Editing a minibinder against a Rhodococcus AraC family regulator

The starting design is a 65-residue minibinder that lays two helices and their connecting loop against an AraC family transcriptional regulator from Rhodococcus. All structures and binding effects here are computed, not measured, and may be mistaken.

Target sequence: MIEIVKRQAESFVGLTIPEGRPGRPGPGRELVDYTVERIRDRGISEVFVVYAASPPPRTFTVVVGYPCDSTDKMDPGDVLISVRSGYFARFCCEDESKPDALAETWSVADYASARGRIERAFTEDLEVHHPDGSVELFLSLH

Starting binder: DEILESIKYIIKLIEEIKSGGSYLEGKGIQYYDLDNDSFIENLKDLLDFLIKRFKKKLRRRRRRR

The two are predicted to dock like this:
């Protein structure tokens, strides 16, 4: 019972992390979490983590930011990334503040892929960090 | 070591930007009206975070043995 969602084409503006990592504890995850707080410090309540790496399985080029398609509204030093419309497998973490909750959500997604329940494209994957502490994962599909 | 590799990579990016080199020519990632000083400051902030993380890791190793 894996939810498949169509998302429209969308652009995001924010801070980039050259070696971000989805889901796993470690320095890459800590960098993502740190950068989410930096974006929240700008007054952004719903923060997007966009993983847009070529297929090495260990590291991703990451943009942490918010939906924005205007270069006029970028803060100095920000980057822009565009995500094509497409289909995504959706997974949800209800409260990321609980120990290992987000990592377990990523593990559920990895397991679904390993079992062939979804076919990940590894184009762009999204984490949506909501102000209530929930996190949605959107994993790109073929 | 994963922390050290990340530190090295960010240092190299900063030096390439200061030399006028090309950076972050990835799929879908674009710079528009980039303020290089601000971009470098953002990278230095990540670097400072990683250095603090690495120093904490070294302190834990010394306490264990």
């Amino acid at each position: 019972m894996i939810e498949i969602v169509k998302r429209q084409a969308e652009s995001f503006v924010g801070l980039t992390i050259p070696e971000g990592r989805p889901g796993r504890p470690g320095p890459g995850r800590e960098l993502v979490d740190y950068t989410v707080e930096r974006i929240r410090d700008r007054g952004i309540s719903e923060v997007f983590v966009v993983y847009a790496a070529s297929p090495p399985p260990r590291t991703f080029t990451v943009v942490v930011g918010y939906p924005c398609d205007s270069t006029d509204k970028m803060d100095p030093g920000d980057v822009l990334i565009s995500v094509r419309s497409g289909y995504f497998a959706r997974f949800c973490c209800e409260d990321e503040s609980k120990p290992d909750a987000l990592a377990e959500t990523w593990s559920v997604a990895d397991y679904a892929s390993a079992r062939g329940r979804i076919e990940r494209a590894f184009t762009e994957d999204l984490e949506v960090h909501h102000p209530d502490g929930s996190v949605e994962l959107f994993l790109s599909l073929h | 070591d994963e922390i050290l590799e990340s530190i090295k990579y960010i240092i190299k990016l900063i030096e390439e930007i200061k030399s006028g080199g090309s950076y972050l020519e990835g799929k879908g990632i674009q710079y528009y009206d980039l303020d290089n000083d601000s971009f470098i400051e953002n990278l230095k902030d990540l670097l400072d975070f990683l250095i603090k993380r690495f120093k904490k890791k070294l302190r834990r190793r010394r306490r264990r043995r």

The binder's first helix rests against target P18, E19 and P27. Its loop crosses the target strand carrying V79, L80 and I81, and its second helix meets the target helix bearing E30, L31, Y34 and R38. Each mutant is made from the best binder so far, called the parent sequence, and compared with it.

What does L50M do to a second-helix leucine that contacts target L31?

Result: The mutant ranks lower and is set aside. Methionine still meets L31, so the contacts do not explain the drop.

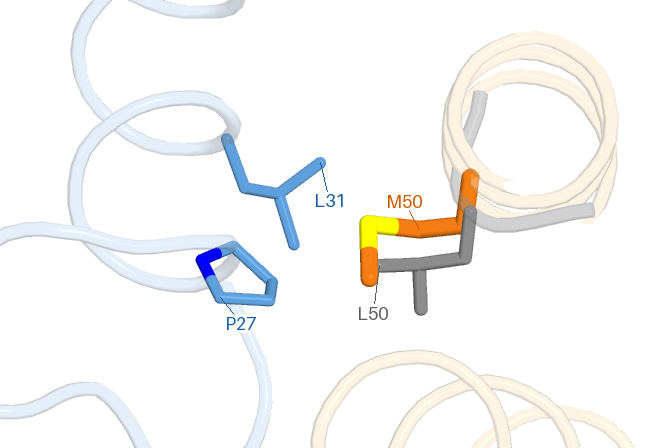
L50M beside target P27 and L31, with the old side chain gray, the new one orange and target residues blue. Only one of the repeated predictions is pictured each time, with dashes for its possible hydrogen bonds; a bond that most other predictions lack is treated as absent in the text.

How does I29V+N42H fare? Binder I29 lies against target T61, V63, V79 and I81, while N42, in the second helix, touches target L15.

Result: The pair is predicted to be advantageous and becomes the parent sequence. The smaller V29 retains V79. H42 keeps L15 and adds hydrogen bonds to target R38 and the T16 backbone, while binder K27 gains a backbone hydrogen bond to target T61. Histidine's bridge between strand and helix may explain the gain, but neither edit is tested alone.

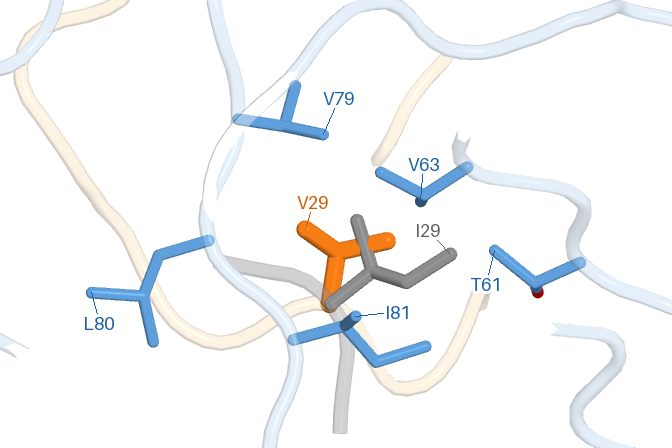
I29V with target T61, V63, V79, L80 and I81.

What follows from F39H, where the second helix sets a phenylalanine against target T16?

Result: The edit is predicted to be tolerated, and the parent sequence stays. Histidine keeps T16 and hydrogen-bonds to the target G77 backbone. That bond may only repay the cost of taking a polar ring out of water.

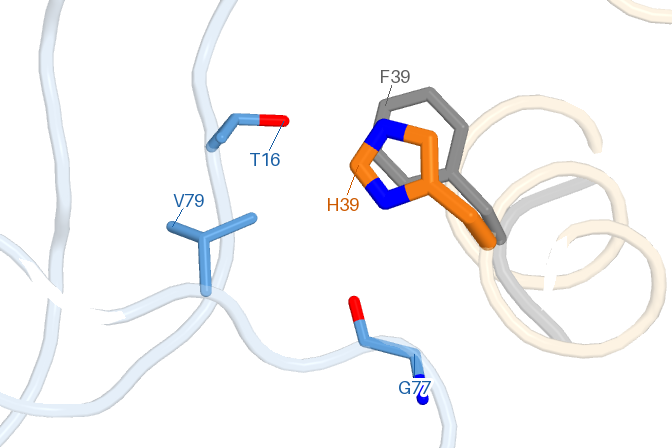
F39H near target T16, G77 and V79.

What about L13M+F49H? Binder L13 touches target P18, and binder F49 spans target E30, L31 and Y34.

Result: This combination is computed to be unfavorable and is dropped. M13 still reaches P18. H49 stays on E30 and Y34 and hydrogen-bonds to E30, but loses L31. Thinner hydrophobic cover on the target helix is a plausible cause, though L13M may contribute.

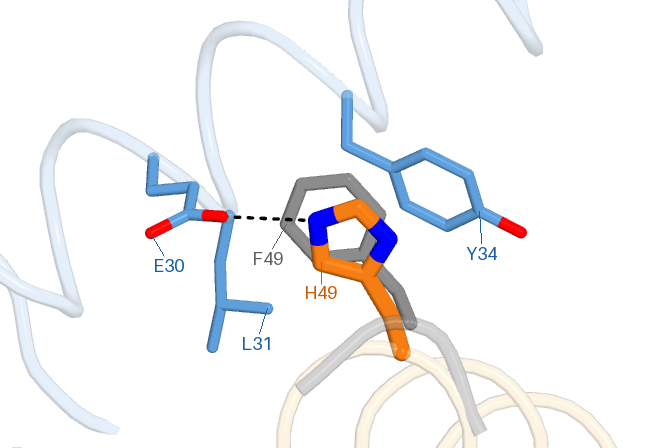
F49H with target E30, L31 and Y34.

Does L24Y+Y31A matter? Both binder loop residues graze target V79, and L24 also brushes target T16.

Result: The ranking is about level, so neither edit is kept. Y24 settles against V79, while A31 only skims target D78 and V79. The ring at binder position 31 seems dispensable, unless Y24 compensates for it.

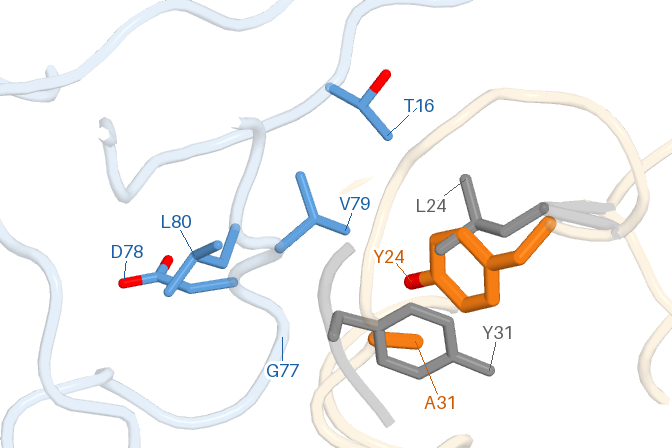
L24Y+Y31A near target T16, D78 and V79.

What happens with V29Y+H42S? Binder V29 contacts target V79, and binder H42 touches target L15 and hydrogen-bonds to T16 and R38.

Result: The mutant ranks far lower and is discarded. Y29 meets target T61 and I81 instead of V79, while S42 loses both hydrogen bonds and hardly reaches L15. Serine is probably too short to form the bridge, and tyrosine may also fit the strands poorly.

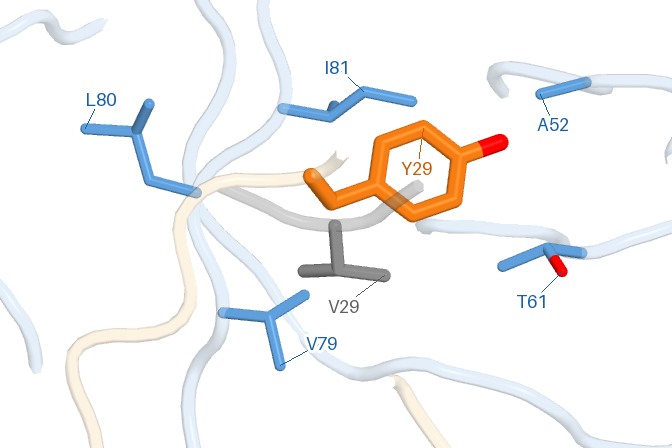
V29Y among target T61, V79 and I81.

How does S6Y compare, given that this first-helix serine hydrogen-bonds to target E19 and touches target P27?

Result: It is predicted to be tolerated, without displacing the parent sequence. Tyrosine hydrogen-bonds to the target P18 backbone and covers target P27, G28 and L31. The added surface may simply offset the lost E19 bond.

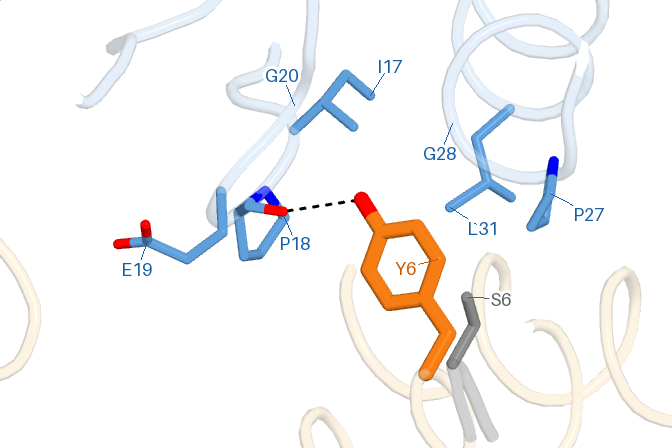
S6Y with target P18, E19, P27, G28 and L31.

What is the effect of G26K+R53M? Binder G26 just reaches target S54, and binder R53 forms a salt bridge with target E30.

Result: The pair is computed to be unfavorable and is not kept. K26 leans on target T61, and M53 touches E30 without pairing with its charge. The binder loop gains a backbone hydrogen bond to target S82 but loses the one to T61. Either the missing salt bridge or the rearranged loop could be responsible.

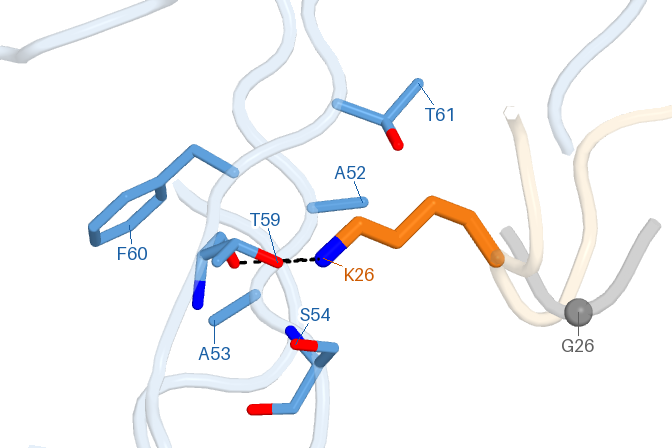
G26K near target S54 and T61, with the old binder laid onto the new pose.

What does S38G do to a second-helix serine that rests on target P76?

Result: This mutant ranks higher and becomes the parent sequence, now carrying I29V+S38G+N42H. Glycine only grazes target P76 and G77, and binder L34 loses its contact with G77. No new interaction explains the gain, though removing the side chain may ease the fit beside this target loop.

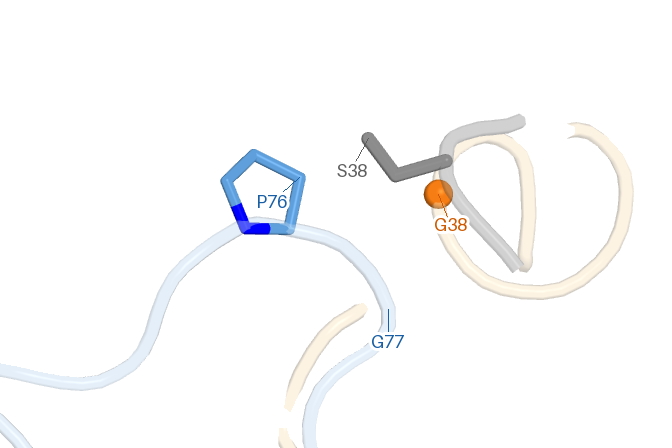
S38G beside target P76 and G77.

How does the first helix respond to I3T+L13A? Its I3 brushes target P27, and its L13 sits against target P18.

Result: The edits are predicted to be severely damaging and are dropped. T3 still brushes P27, but A13 has no lasting target contact. Binder I10 also leaves P18, and binder S6 loses its bond to target E19. Uncovering the proline's hydrophobic ring is the likeliest cause, although I3T may share the cost.

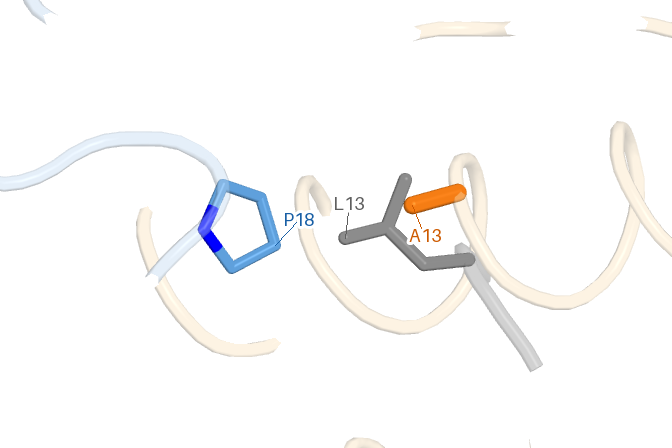
L13A beside target P18.

What comes of Y9W+L46N? Binder Y9 contacts target P18, and binder L46 lies among target P18, L31 and Y34.

Result: The mutant ranks far lower, and the parent sequence stands. W9 keeps P18 and adds target E19, while binder S6 loses its contacts. N46 retains L31 and hydrogen-bonds to target R38, but gives up P18 and Y34. A polar amide probably suits this hydrophobic patch poorly, though the bulkier tryptophan could also matter.

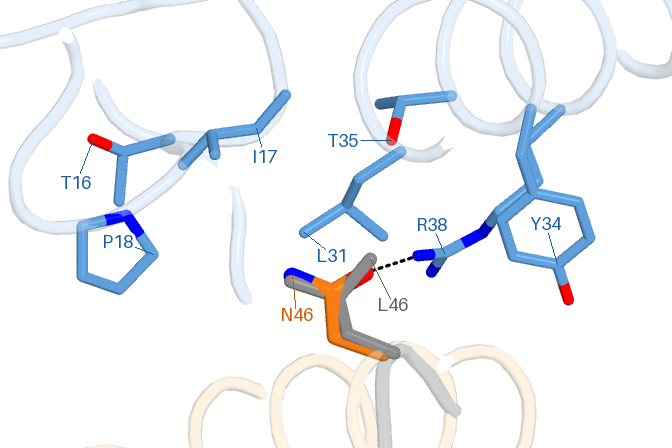
L46N among target P18, L31, Y34 and R38.

What if S6E replaces the binder serine that bonds to target E19 and touches target P27?

Result: The change is computed to be roughly neutral and is not adopted. Glutamate lies against target E19, P27 and L31, bringing its negative charge near that of E19. Its longer reach may make up for the repulsion.

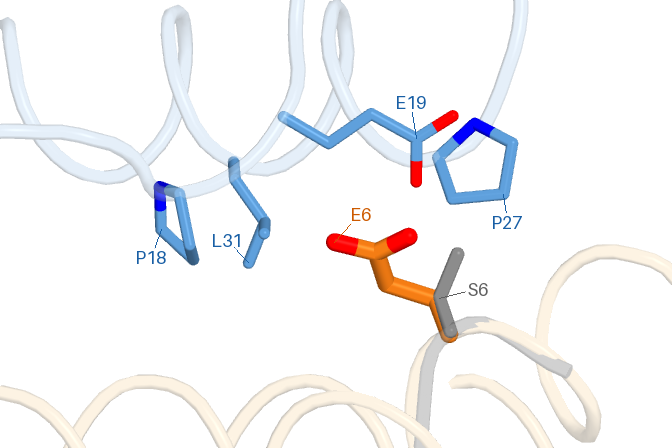
S6E with target P18, E19, P27 and L31.

Where does Y9A rank, replacing the binder ring that meets target P18?

Result: It ranks lower, so tyrosine stays. Alanine makes no consistent target contact, binder I10 leaves P18, and binder S6 loses target E19 and P27. The ring likely helps seat this stretch of the first helix.

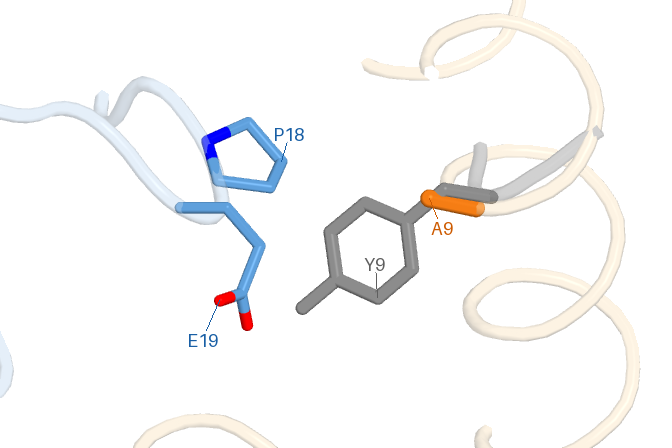
Y9A near target P18 and E19.

How does G28L+D45G turn out? Binder G28 skims target L80 and I81. Binder D45 lies against target Y34 and R38, with a hydrogen bond to the first and a salt bridge to the second.

Result: The pair is predicted to be damaging and is set aside. L28 reaches target T61, V79 and I81, but binder V29 leaves V79 and binder K27 loses its T61 bond. G45 keeps only a trace of contact with Y34. Losing aspartate's polar links probably hurts, and glycine may loosen the helix, but the loop shift could contribute too.

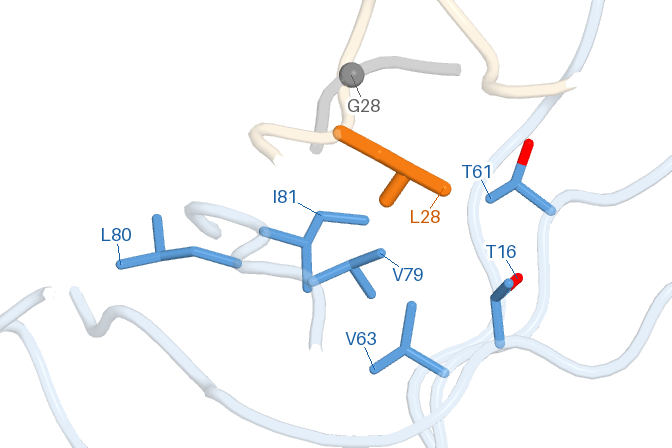
G28L near target T61, V79 and I81, with the old binder overlaid on the new pose.

What does S6D+Q30V bring? Binder S6 meets target E19 and P27, while binder Q30 lies against target L80, their backbones joined by a hydrogen bond.

Result: Computed to be strongly unfavorable, the mutant is discarded. D6 puts a like charge near E19, without the broader contacts that glutamate makes. V30 loses the L80 backbone bond, and binder K27 loses its bond to target T61. Repulsion and a loosened loop may both count.

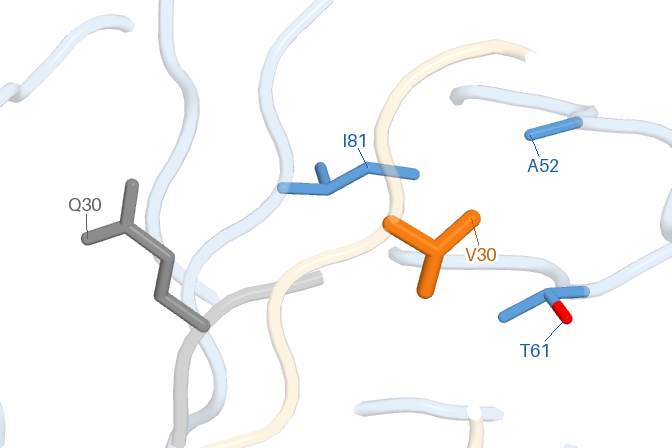
Q30V with target A52, T61 and I81, the old binder superimposed on the new pose.

Does L34G change anything, at a binder loop residue that now lacks a stable target contact?

Result: The ranking hardly moves, and leucine is retained. Glycine also stays clear of the target, suggesting that this side chain adds little to the interface.

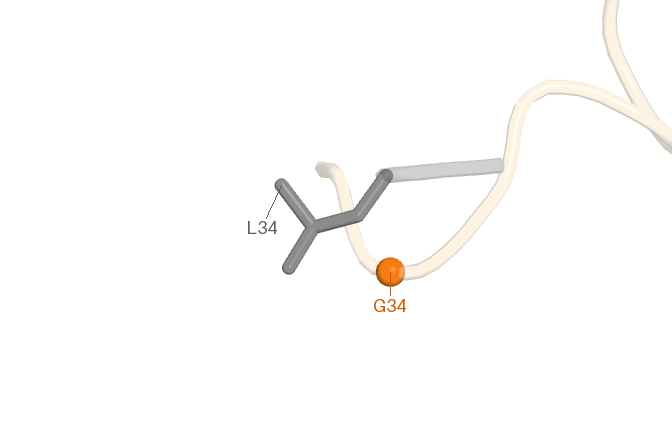
L34G, with no target residue close enough to be drawn.

The best design overall carries I29V+S38G+N42H. It ranks far higher than the start, and its interface is predicted with confidence.

Final binder: DEILESIKYIIKLIEEIKSGGSYLEGKGVQYYDLDNDGFIEHLKDLLDFLIKRFKKKLRRRRRRR

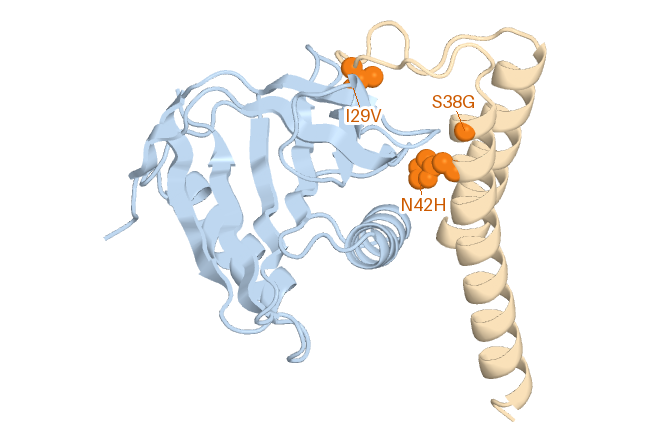
The final complex, with the target pale blue, the binder pale orange and side chains that differ from the start as orange spheres.

For this target, the predictions favor hydrophobic cover over target P18, supplied by binder Y9, I10, L13, L43 and L46, and over the target's L31 and Y34 patch, supplied by binder L46, F49 and L50. Around that core they favor binder H42 bridging target T16 and R38, D45 pairing with target Y34 and R38, and R53 facing target E30. The preferred binder loop sets a compact V29 against target V79 and I81 and keeps its backbone bonds to target T61 and L80. Many of these preferences rest on paired edits, whereas single edits support glycine over serine at binder position 38, tyrosine over alanine at 9 and leucine over methionine at 50.

The predictions argue against trimming the side chains around target P18, putting polar groups at binder positions 46 and 49, or disturbing the loop's backbone bonds. Extra contacts at binder positions 6 and 39 bring no predicted gain.